Ranking nanobody variants against Anosmin-1

The target is a fibronectin type-III domain of human Anosmin-1.

Target sequence: KPENLSASFIVQDVNITGHFSWKMAKANLYQPMTGFQVTWAEVTTESRQNSLPNSIISQSQILPSDHYVLTVPNLRPSTLYRLEVQVLTPGGEGPATIKTFRTPELPPS

Starting nanobody, numbered sequentially along the chain: QLQLVESGGGLVQAGGSMRLSCAASRNIINVRMGWHRQAPGKQRELVAKILGGVTRYADSVKGRFTISRDNTKNTVYLQMNSLKVEDTAVYYCAAFGFHEEPAYWGQGTQVTVSS

Folding the sequences together gives this model.
């Protein structure tokens, strides 16, 4: 499964862009991968609960197997985002890793 | 809050065809969508899913069913051809969240295939 899921954020004026990255262990590279399916959504807690009043429809993107970074523009400040990176194989969905990140605050004026 | 409304179900003879529609209340362009079905006495099972141009199907329906979407209408379709009695079920539209678990379901539409 994906390892070391991490985030960095770039704040430009009122816009926050997230760069999310991960790695694959050498042992997991023996199986054919067709890519990654990355899912993210704003959440209210670090739990798996998605039905709270602040729930937002999750978004997903498929990336090629040699692409280990997802860039997400227009994130809200001081906001929790849950991110799932799932390996794709010819047989279907593979192992996944989930982590929650909080975006930074916007700087004062 | 995403609402999903299925339509197009009904009675059809084996060997026939039917197209199901699923209308979404919001933009679904970046949302993984799919169809599940539940036959009487059985657990709900995935039939097909779609994200962008990538589709996947259960082995039991490959070559017979086609999932598609029209993002301008926020609608997902399931074209079902060469229908079998075993395809009889309530068909549900779903929008997926995390862990390949549906986060939103429609109310379902009955498909009955008679011999």
């Amino acid at each position: 499964k994906p390892e070391n899921l991490s985030a960095s954020f770039i704040v430009q004026d009122v816009n926050i862009t997230g760069h999310f990255s991960w790695k694959m262990a050498k042992a997991n590279l023996y199986q054919p991968m067709t890519g990654f399916q990355v899912t993210w959504a704003e959440v209210t807690t670090e739990s798996r609960q998605n039905s709270l009043p602040n729930s937002i429809i999750s978004q997903s993107q498929i990336l090629p197997s040699d692409h280990y970074v997802l860039t997400v523009p227009n994130l809200r400040p001081s906001t929790l985002y849950r991110l799932e990176v799932q390996v794709l194989t010819p047989g279907g969905e593979g192992p996944a890793t989930i982590k929650t990140f909080r975006t930074p605050e916007l700087p004062p004026s | 809050q995403l609402q999903l409304v299925e339509s197009g179900g009904g009675l059809v003879q084996a060997g026939g065809s039917m197209r199901l529609s699923c209308a979404a209340s919001r933009n679904i362009i970046n949302v993984r969508m799919g169809w599940h079905r539940q036959a009487p006495g059985k657990q709900r099972e995935l039939v097909a899913k779609i994200l962008g141009g990538v589709t996947r199907y259960a082995d039991s329906v490959k070559g017979r069913f086609t999932i598609s979407r029209d993002n301008t209408k926020n609608t997902v379709y399931l074209q079902m051809n060469s229908l079998k009695v075993e395809d009889t079920a309530v068909y549900y539209c779903a929008a997926f969240g995390f862990h390949e678990e549906p986060a939103y379901w429609g109310q379902g539409t009955q498909v009955t295939v008679s011999s």

All structures and binding effects described here are computed predictions, and none comes from an experiment.

Problem 1. In the starting design, our first baseline, F98 of the binder's CDR3 loop rests against target T39, W40, A41, N50, R82 and E84. What does F98L do?

Solution. Predicted affinity is lower. The mutant cannot be placed reliably on the target, so its contacts are unknown. Leucine is still hydrophobic, but probably covers less of these strands than a flat ring does.

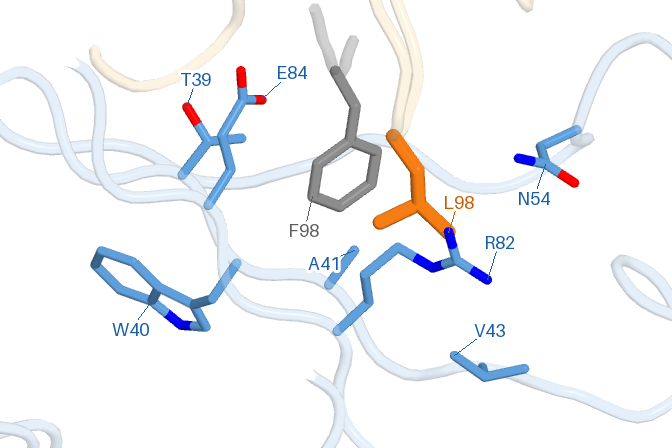
F98L, with the old side chain gray, the new one orange and target residues blue, including T39, W40, A41, R82 and E84. Throughout, dashed lines are the polar contacts of just the one model drawn; only those that persist from model to model count as bonds in the text.

Problem 2. F98Y adds a hydroxyl to the binder ring that lies on target T39, R82 and their neighbours. How does this mutant fare?

Solution. Predicted binding is greatly reduced, and no dependable complex emerges. The site may lack room for the hydroxyl, or bury it without a hydrogen-bond partner.

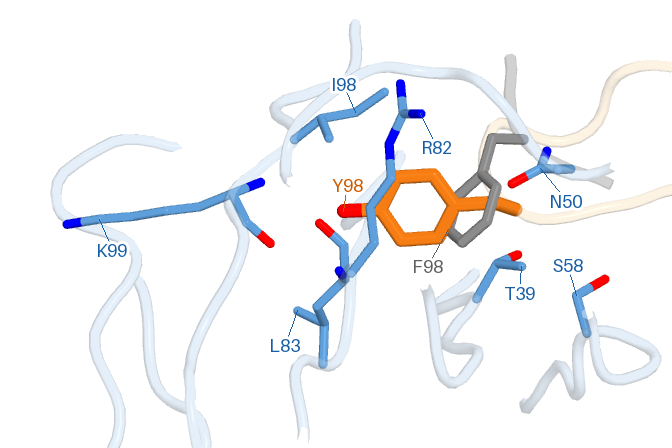
F98Y laid onto the baseline pose, near target T39, N50, S58, R82 and L83.

Problem 3. What if F98W puts a larger ring system on the same target patch, around T39, W40 and A41?

Solution. The edit is predicted to be deleterious, and the binding geometry is uncertain. Taken with leucine and tyrosine, this suggests that the particular shape of phenylalanine matters. F98 stays.

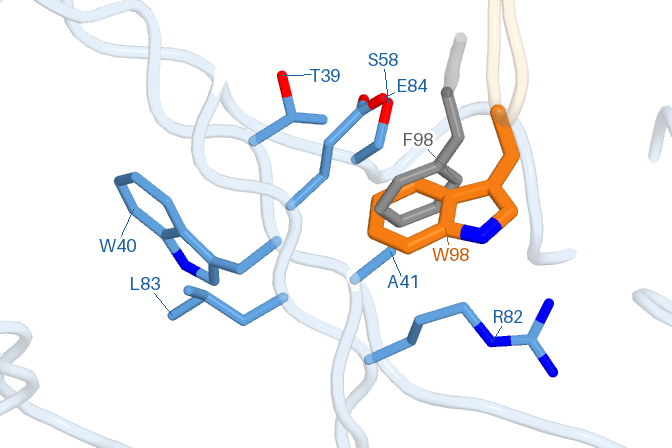
F98W beside target T39, W40, A41, R82 and E84.

Problem 4. Binder L51, in CDR2, lies along target strand residues S60, Q61 and I62. What follows from L51S?

Solution. Predicted binding is reduced, with no trustworthy pose to inspect. A small polar serine probably gives up the hydrophobic contact that leucine makes with target I62.

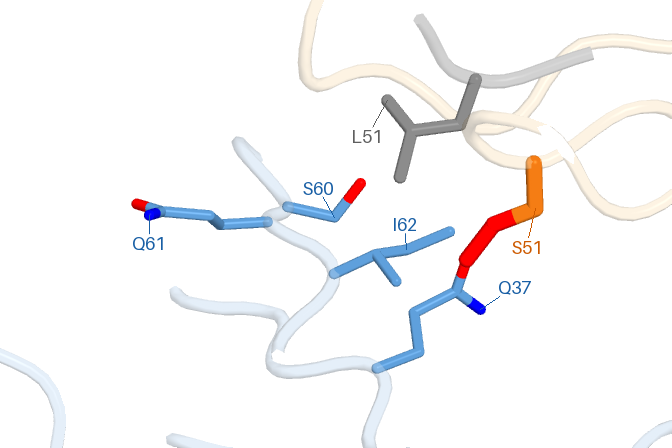
L51S with target Q37, S60, Q61 and I62.

Problem 5. Binder R32, in CDR1, touches target Q37 and S60 and hydrogen-bonds to the latter. How does R32S compare?

Solution. Predicted affinity is higher, and R32S enters the baseline. S32 makes no lasting contact with the target, so its own interactions do not explain the gain. Perhaps arginine crowds the interface, or costs more to pull out of water than its hydrogen bond repays.

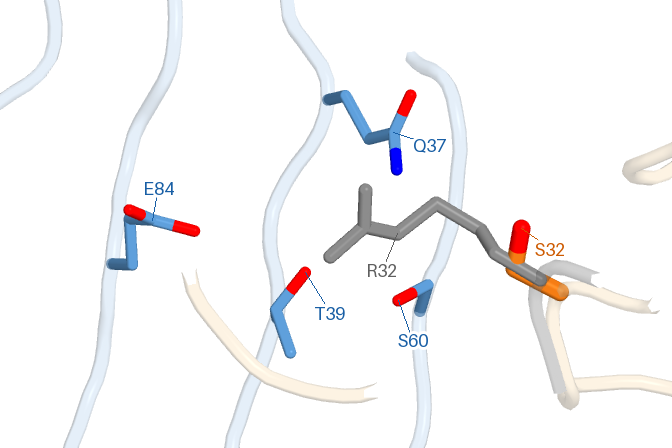
R32S with target Q37, T39, S60 and E84.

Problem 6. Binder R56, in CDR2, only grazes G92 in a target loop. What is the effect of R56P?

Solution. It is predicted to be very harmful, and the mutant finds no convincing placement. So slight a contact hardly accounts for this. More likely proline, which restricts the backbone and lacks an amide hydrogen, distorts this part of the nanobody.

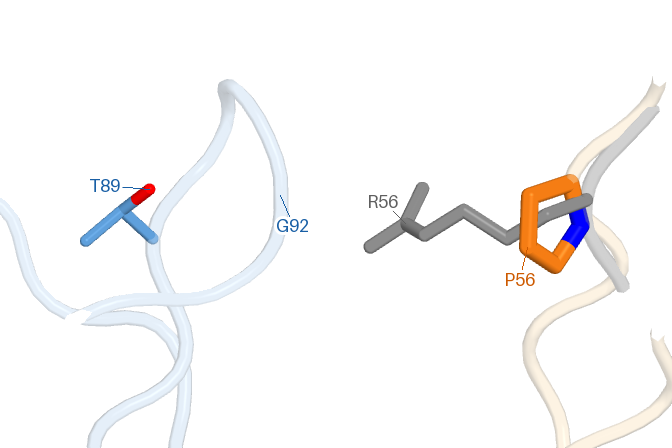
R56P superimposed on the baseline pose, near target T89 and G92.

Problem 7. Binder L51 now sits against target Q37, S60 and I62. What happens with L51V?

Solution. Predicted affinity is much lower, and the new contacts cannot be assigned with confidence. Valine is nonpolar but shorter, and branches closer to the backbone, so reach and shape appear to matter here.

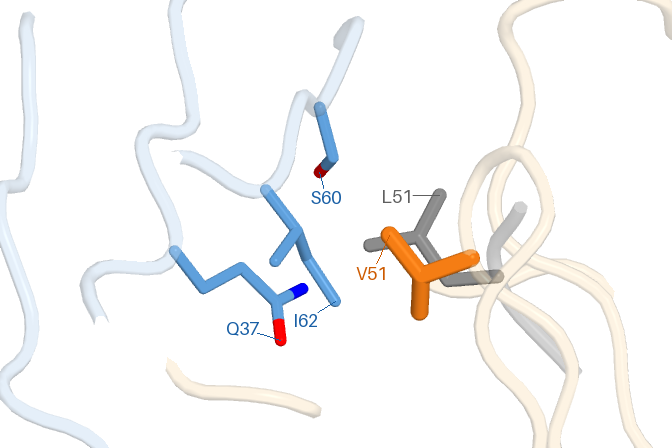
L51V with target Q37, S60 and I62.

Problem 8. Binder E100, in CDR3, lies against E93 in a target loop. How does E100N change predicted binding?

Solution. Predicted binding is improved, and E100N joins R32S in the baseline. N100 still touches target E93 and forms hydrogen bonds with target Q37, Q86 and E93. The neutral amide probably relieves repulsion between the negative charges, and it can donate hydrogen bonds as well as accept them.

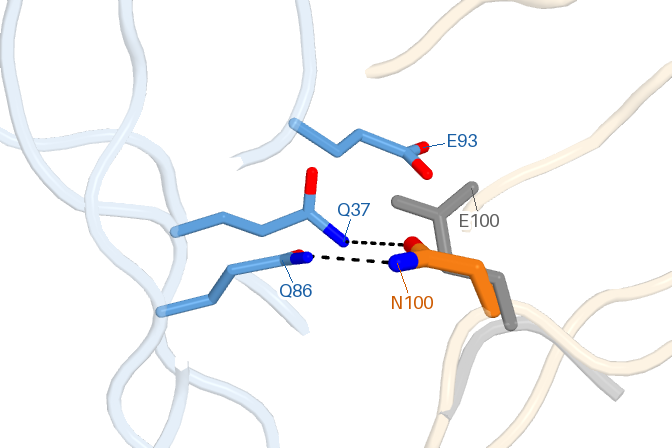
E100N with target Q37, Q86 and E93.

Problem 9. Binder V54, in CDR2, contacts target I62. What comes of lengthening it with V54M?

Solution. The edit is predicted to be neutral, so the baseline keeps valine. M54 also contacts target I62 and finds no new partner, suggesting that either nonpolar side chain suffices.

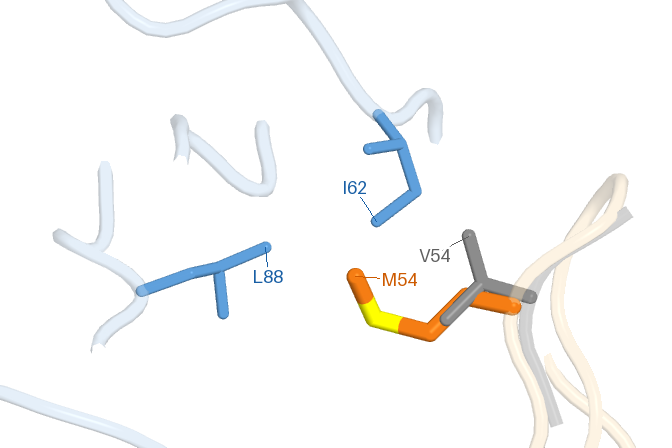
V54M with target I62 and L88.

Problem 10. Binder A103, in CDR3, has no persistent contact with the target. What does A103E do?

Solution. It is predicted to be beneficial and is carried into the baseline. E103 hydrogen-bonds to S58 in a target loop. Meanwhile, binder F96 loses its backbone hydrogen bond to that serine, binder R56 loses a salt bridge to target E93, and binder Y104 leaves target S55. Glutamate can reach a hydroxyl that alanine cannot, and the new arrangement apparently outweighs these losses.

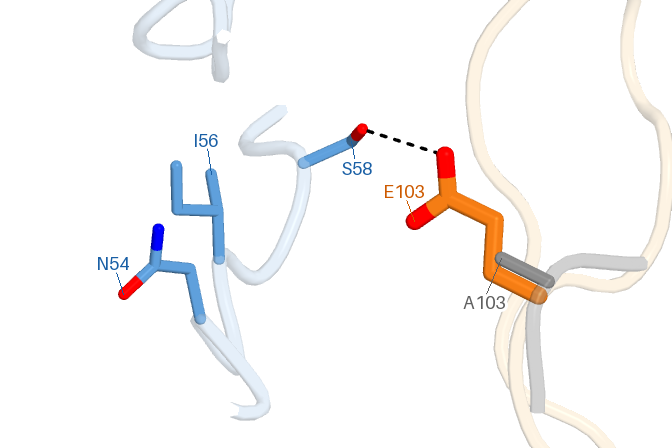
A103E with target N54, I56 and S58.

Problem 11. In this baseline, binder L51 meets target Q37, S60, Q61 and I62. How does the L51A mutant rank?

Solution. Predicted binding is sharply reduced, leaving no reliable picture of the complex. A lone methyl group presumably cannot fill the space that leucine occupies against these strands.

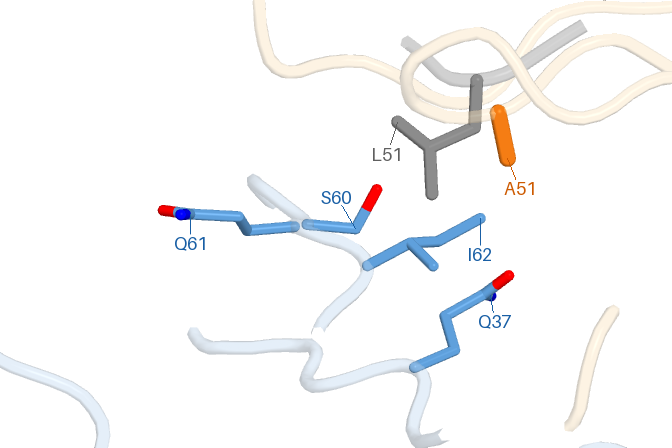
L51A with target Q37, S60, Q61 and I62.

Problem 12. Binder L51 touches the polar target residues Q37, S60 and Q61 as well as nonpolar I62. What if L51D places a carboxylate among them?

Solution. The edit is predicted to be strongly deleterious. D51 hydrogen-bonds to target Q37 and still touches I62, but no longer lies against S60 and Q61. The salt bridge to target E93 also passes from binder K49 to binder R56. The new bonds probably cannot pay for poorer packing and a partly buried charge.

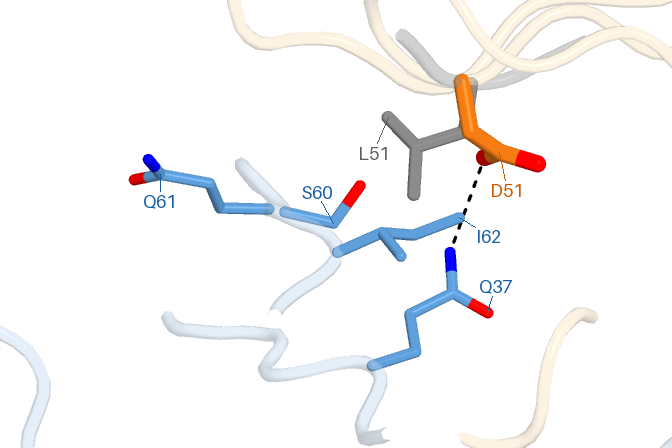
L51D with target Q37, S60, Q61 and I62.

Problem 13. With R32S, E100N and A103E in place, binder F98 covers target T39, W40, A41, R82 and E84. How does F98W fare in this setting?

Solution. Predicted affinity is far lower. W98 keeps those partners and adds target S58 and L83, while binder E103 loses its hydrogen bond to S58. The bulkier ring may disturb its surroundings, so touching more residues need not mean fitting better.

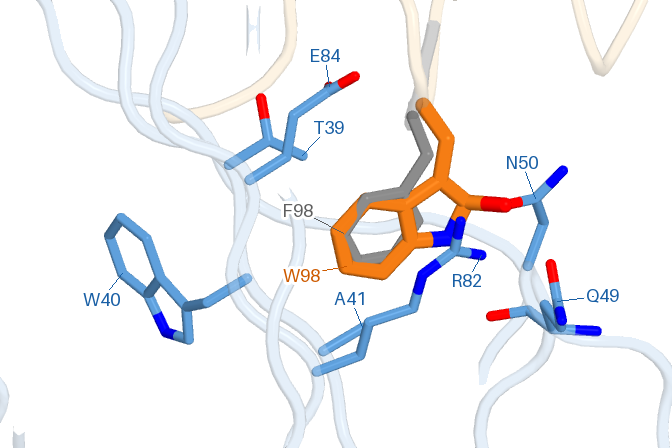
F98W among target T39, W40, A41, Q49, N50, R82 and E84.

Problem 14. Binder R56 currently leans on target G92. What is the result of R56S?

Solution. Predicted binding is essentially unchanged, and the edit is not kept. S56 has no stable target contact, which suggests that the contact with G92 contributes little.

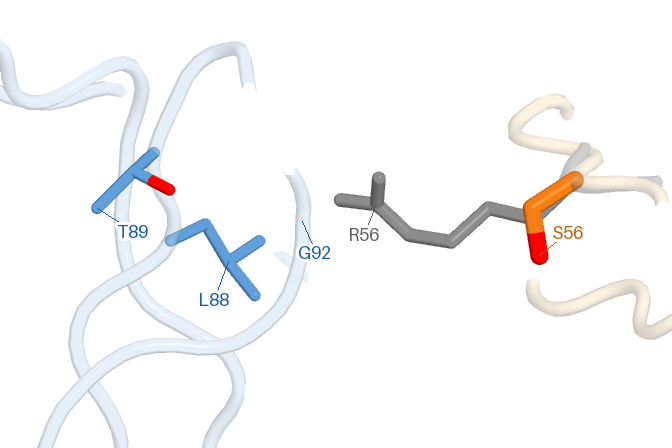
R56S with target L88, T89 and G92.

Problem 15. R56G removes the binder side chain next to target G92 altogether. How does this mutant compare with the baseline?

Solution. The edit is predicted to be harmless but offers no advantage, so R56 stays. G56 makes no regular contact with the target, while binder F98 picks up target L52. Since both serine and glycine are tolerated, the earlier proline penalty probably arises in the backbone.

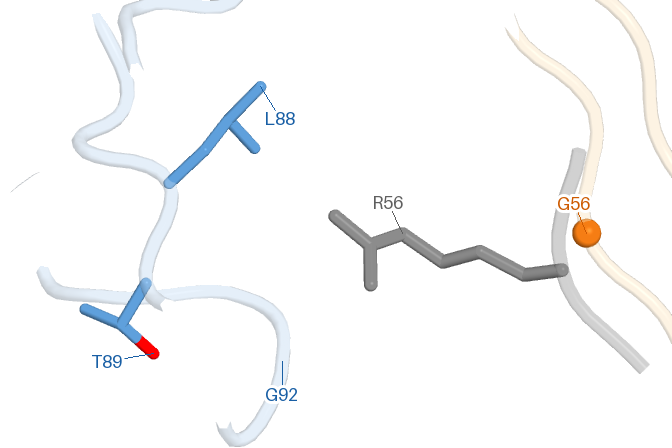
R56G with target L88, T89 and G92.

Problem 16. What happens when F98S swaps the binder ring on target T39, W40, A41, R82 and E84 for a small polar group?

Solution. Predicted binding is heavily reduced, and the mutant's position on the target is unresolved. Serine likely leaves bare the broad surface that phenylalanine covers.

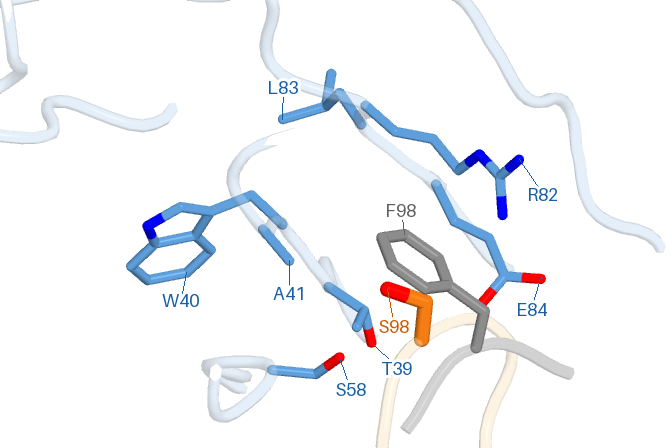
F98S overlaid on the baseline pose, near target T39, W40, A41, R82 and E84.

Problem 17. Binder E103 hydrogen-bonds to target S58. What does E103L, similar in size but nonpolar, do?

Solution. It is predicted to be harmful. L103 holds no steady contact with the target, just as alanine held none. The advantage of glutamate therefore seems to come from its polar tip more than its bulk.

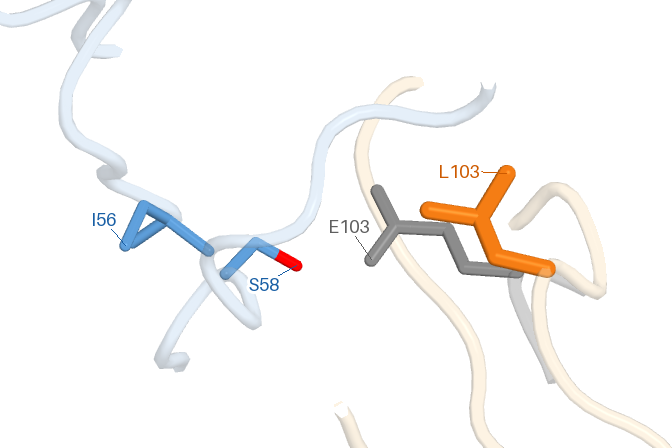
E103L with target I56 and S58.

The best design of the series carries R32S, E100N and A103E. Its predicted affinity is much higher than that of the starting nanobody, and its interface is modelled with confidence.

Final sequence: QLQLVESGGGLVQAGGSMRLSCAASRNIINVSMGWHRQAPGKQRELVAKILGGVTRYADSVKGRFTISRDNTKNTVYLQMNSLKVEDTAVYYCAAFGFHNEPEYWGQGTQVTVSS

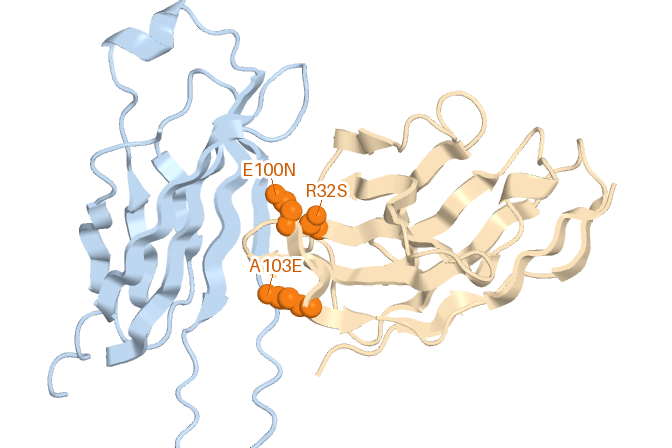
The whole final complex, with the target pale blue, the binder pale orange and the side chains that differ from the start as orange spheres.

Against this target, the predictions favor a binder with two closely fitted hydrophobic anchors: phenylalanine at 98, on target T39, W40, A41, R82 and E84, and leucine at 51, on target Q37, S60, Q61 and I62. Every replacement tried at either position lowers predicted affinity, even the chemically similar ones.

Around these anchors, they favor a small serine at binder position 32, a neutral amide at 100 to bond with target Q37, Q86 and E93, and a hydrogen-bond acceptor such as glutamate at 103 to reach target S58. Binder position 54 accepts valine or methionine, and 56 accepts arginine, serine or glycine. In the final model, binder L2, R26, V31 and Y104 also gather around target I57, and binder K49 pairs with target E93, though no edit tests these contacts directly.

The predictions argue against shrinking, enlarging or adding polarity to binder F98, and against shortening or charging L51. They also disfavor arginine at 32, proline at 56, alanine or leucine at 103, and a negative charge at 100 beside target E93.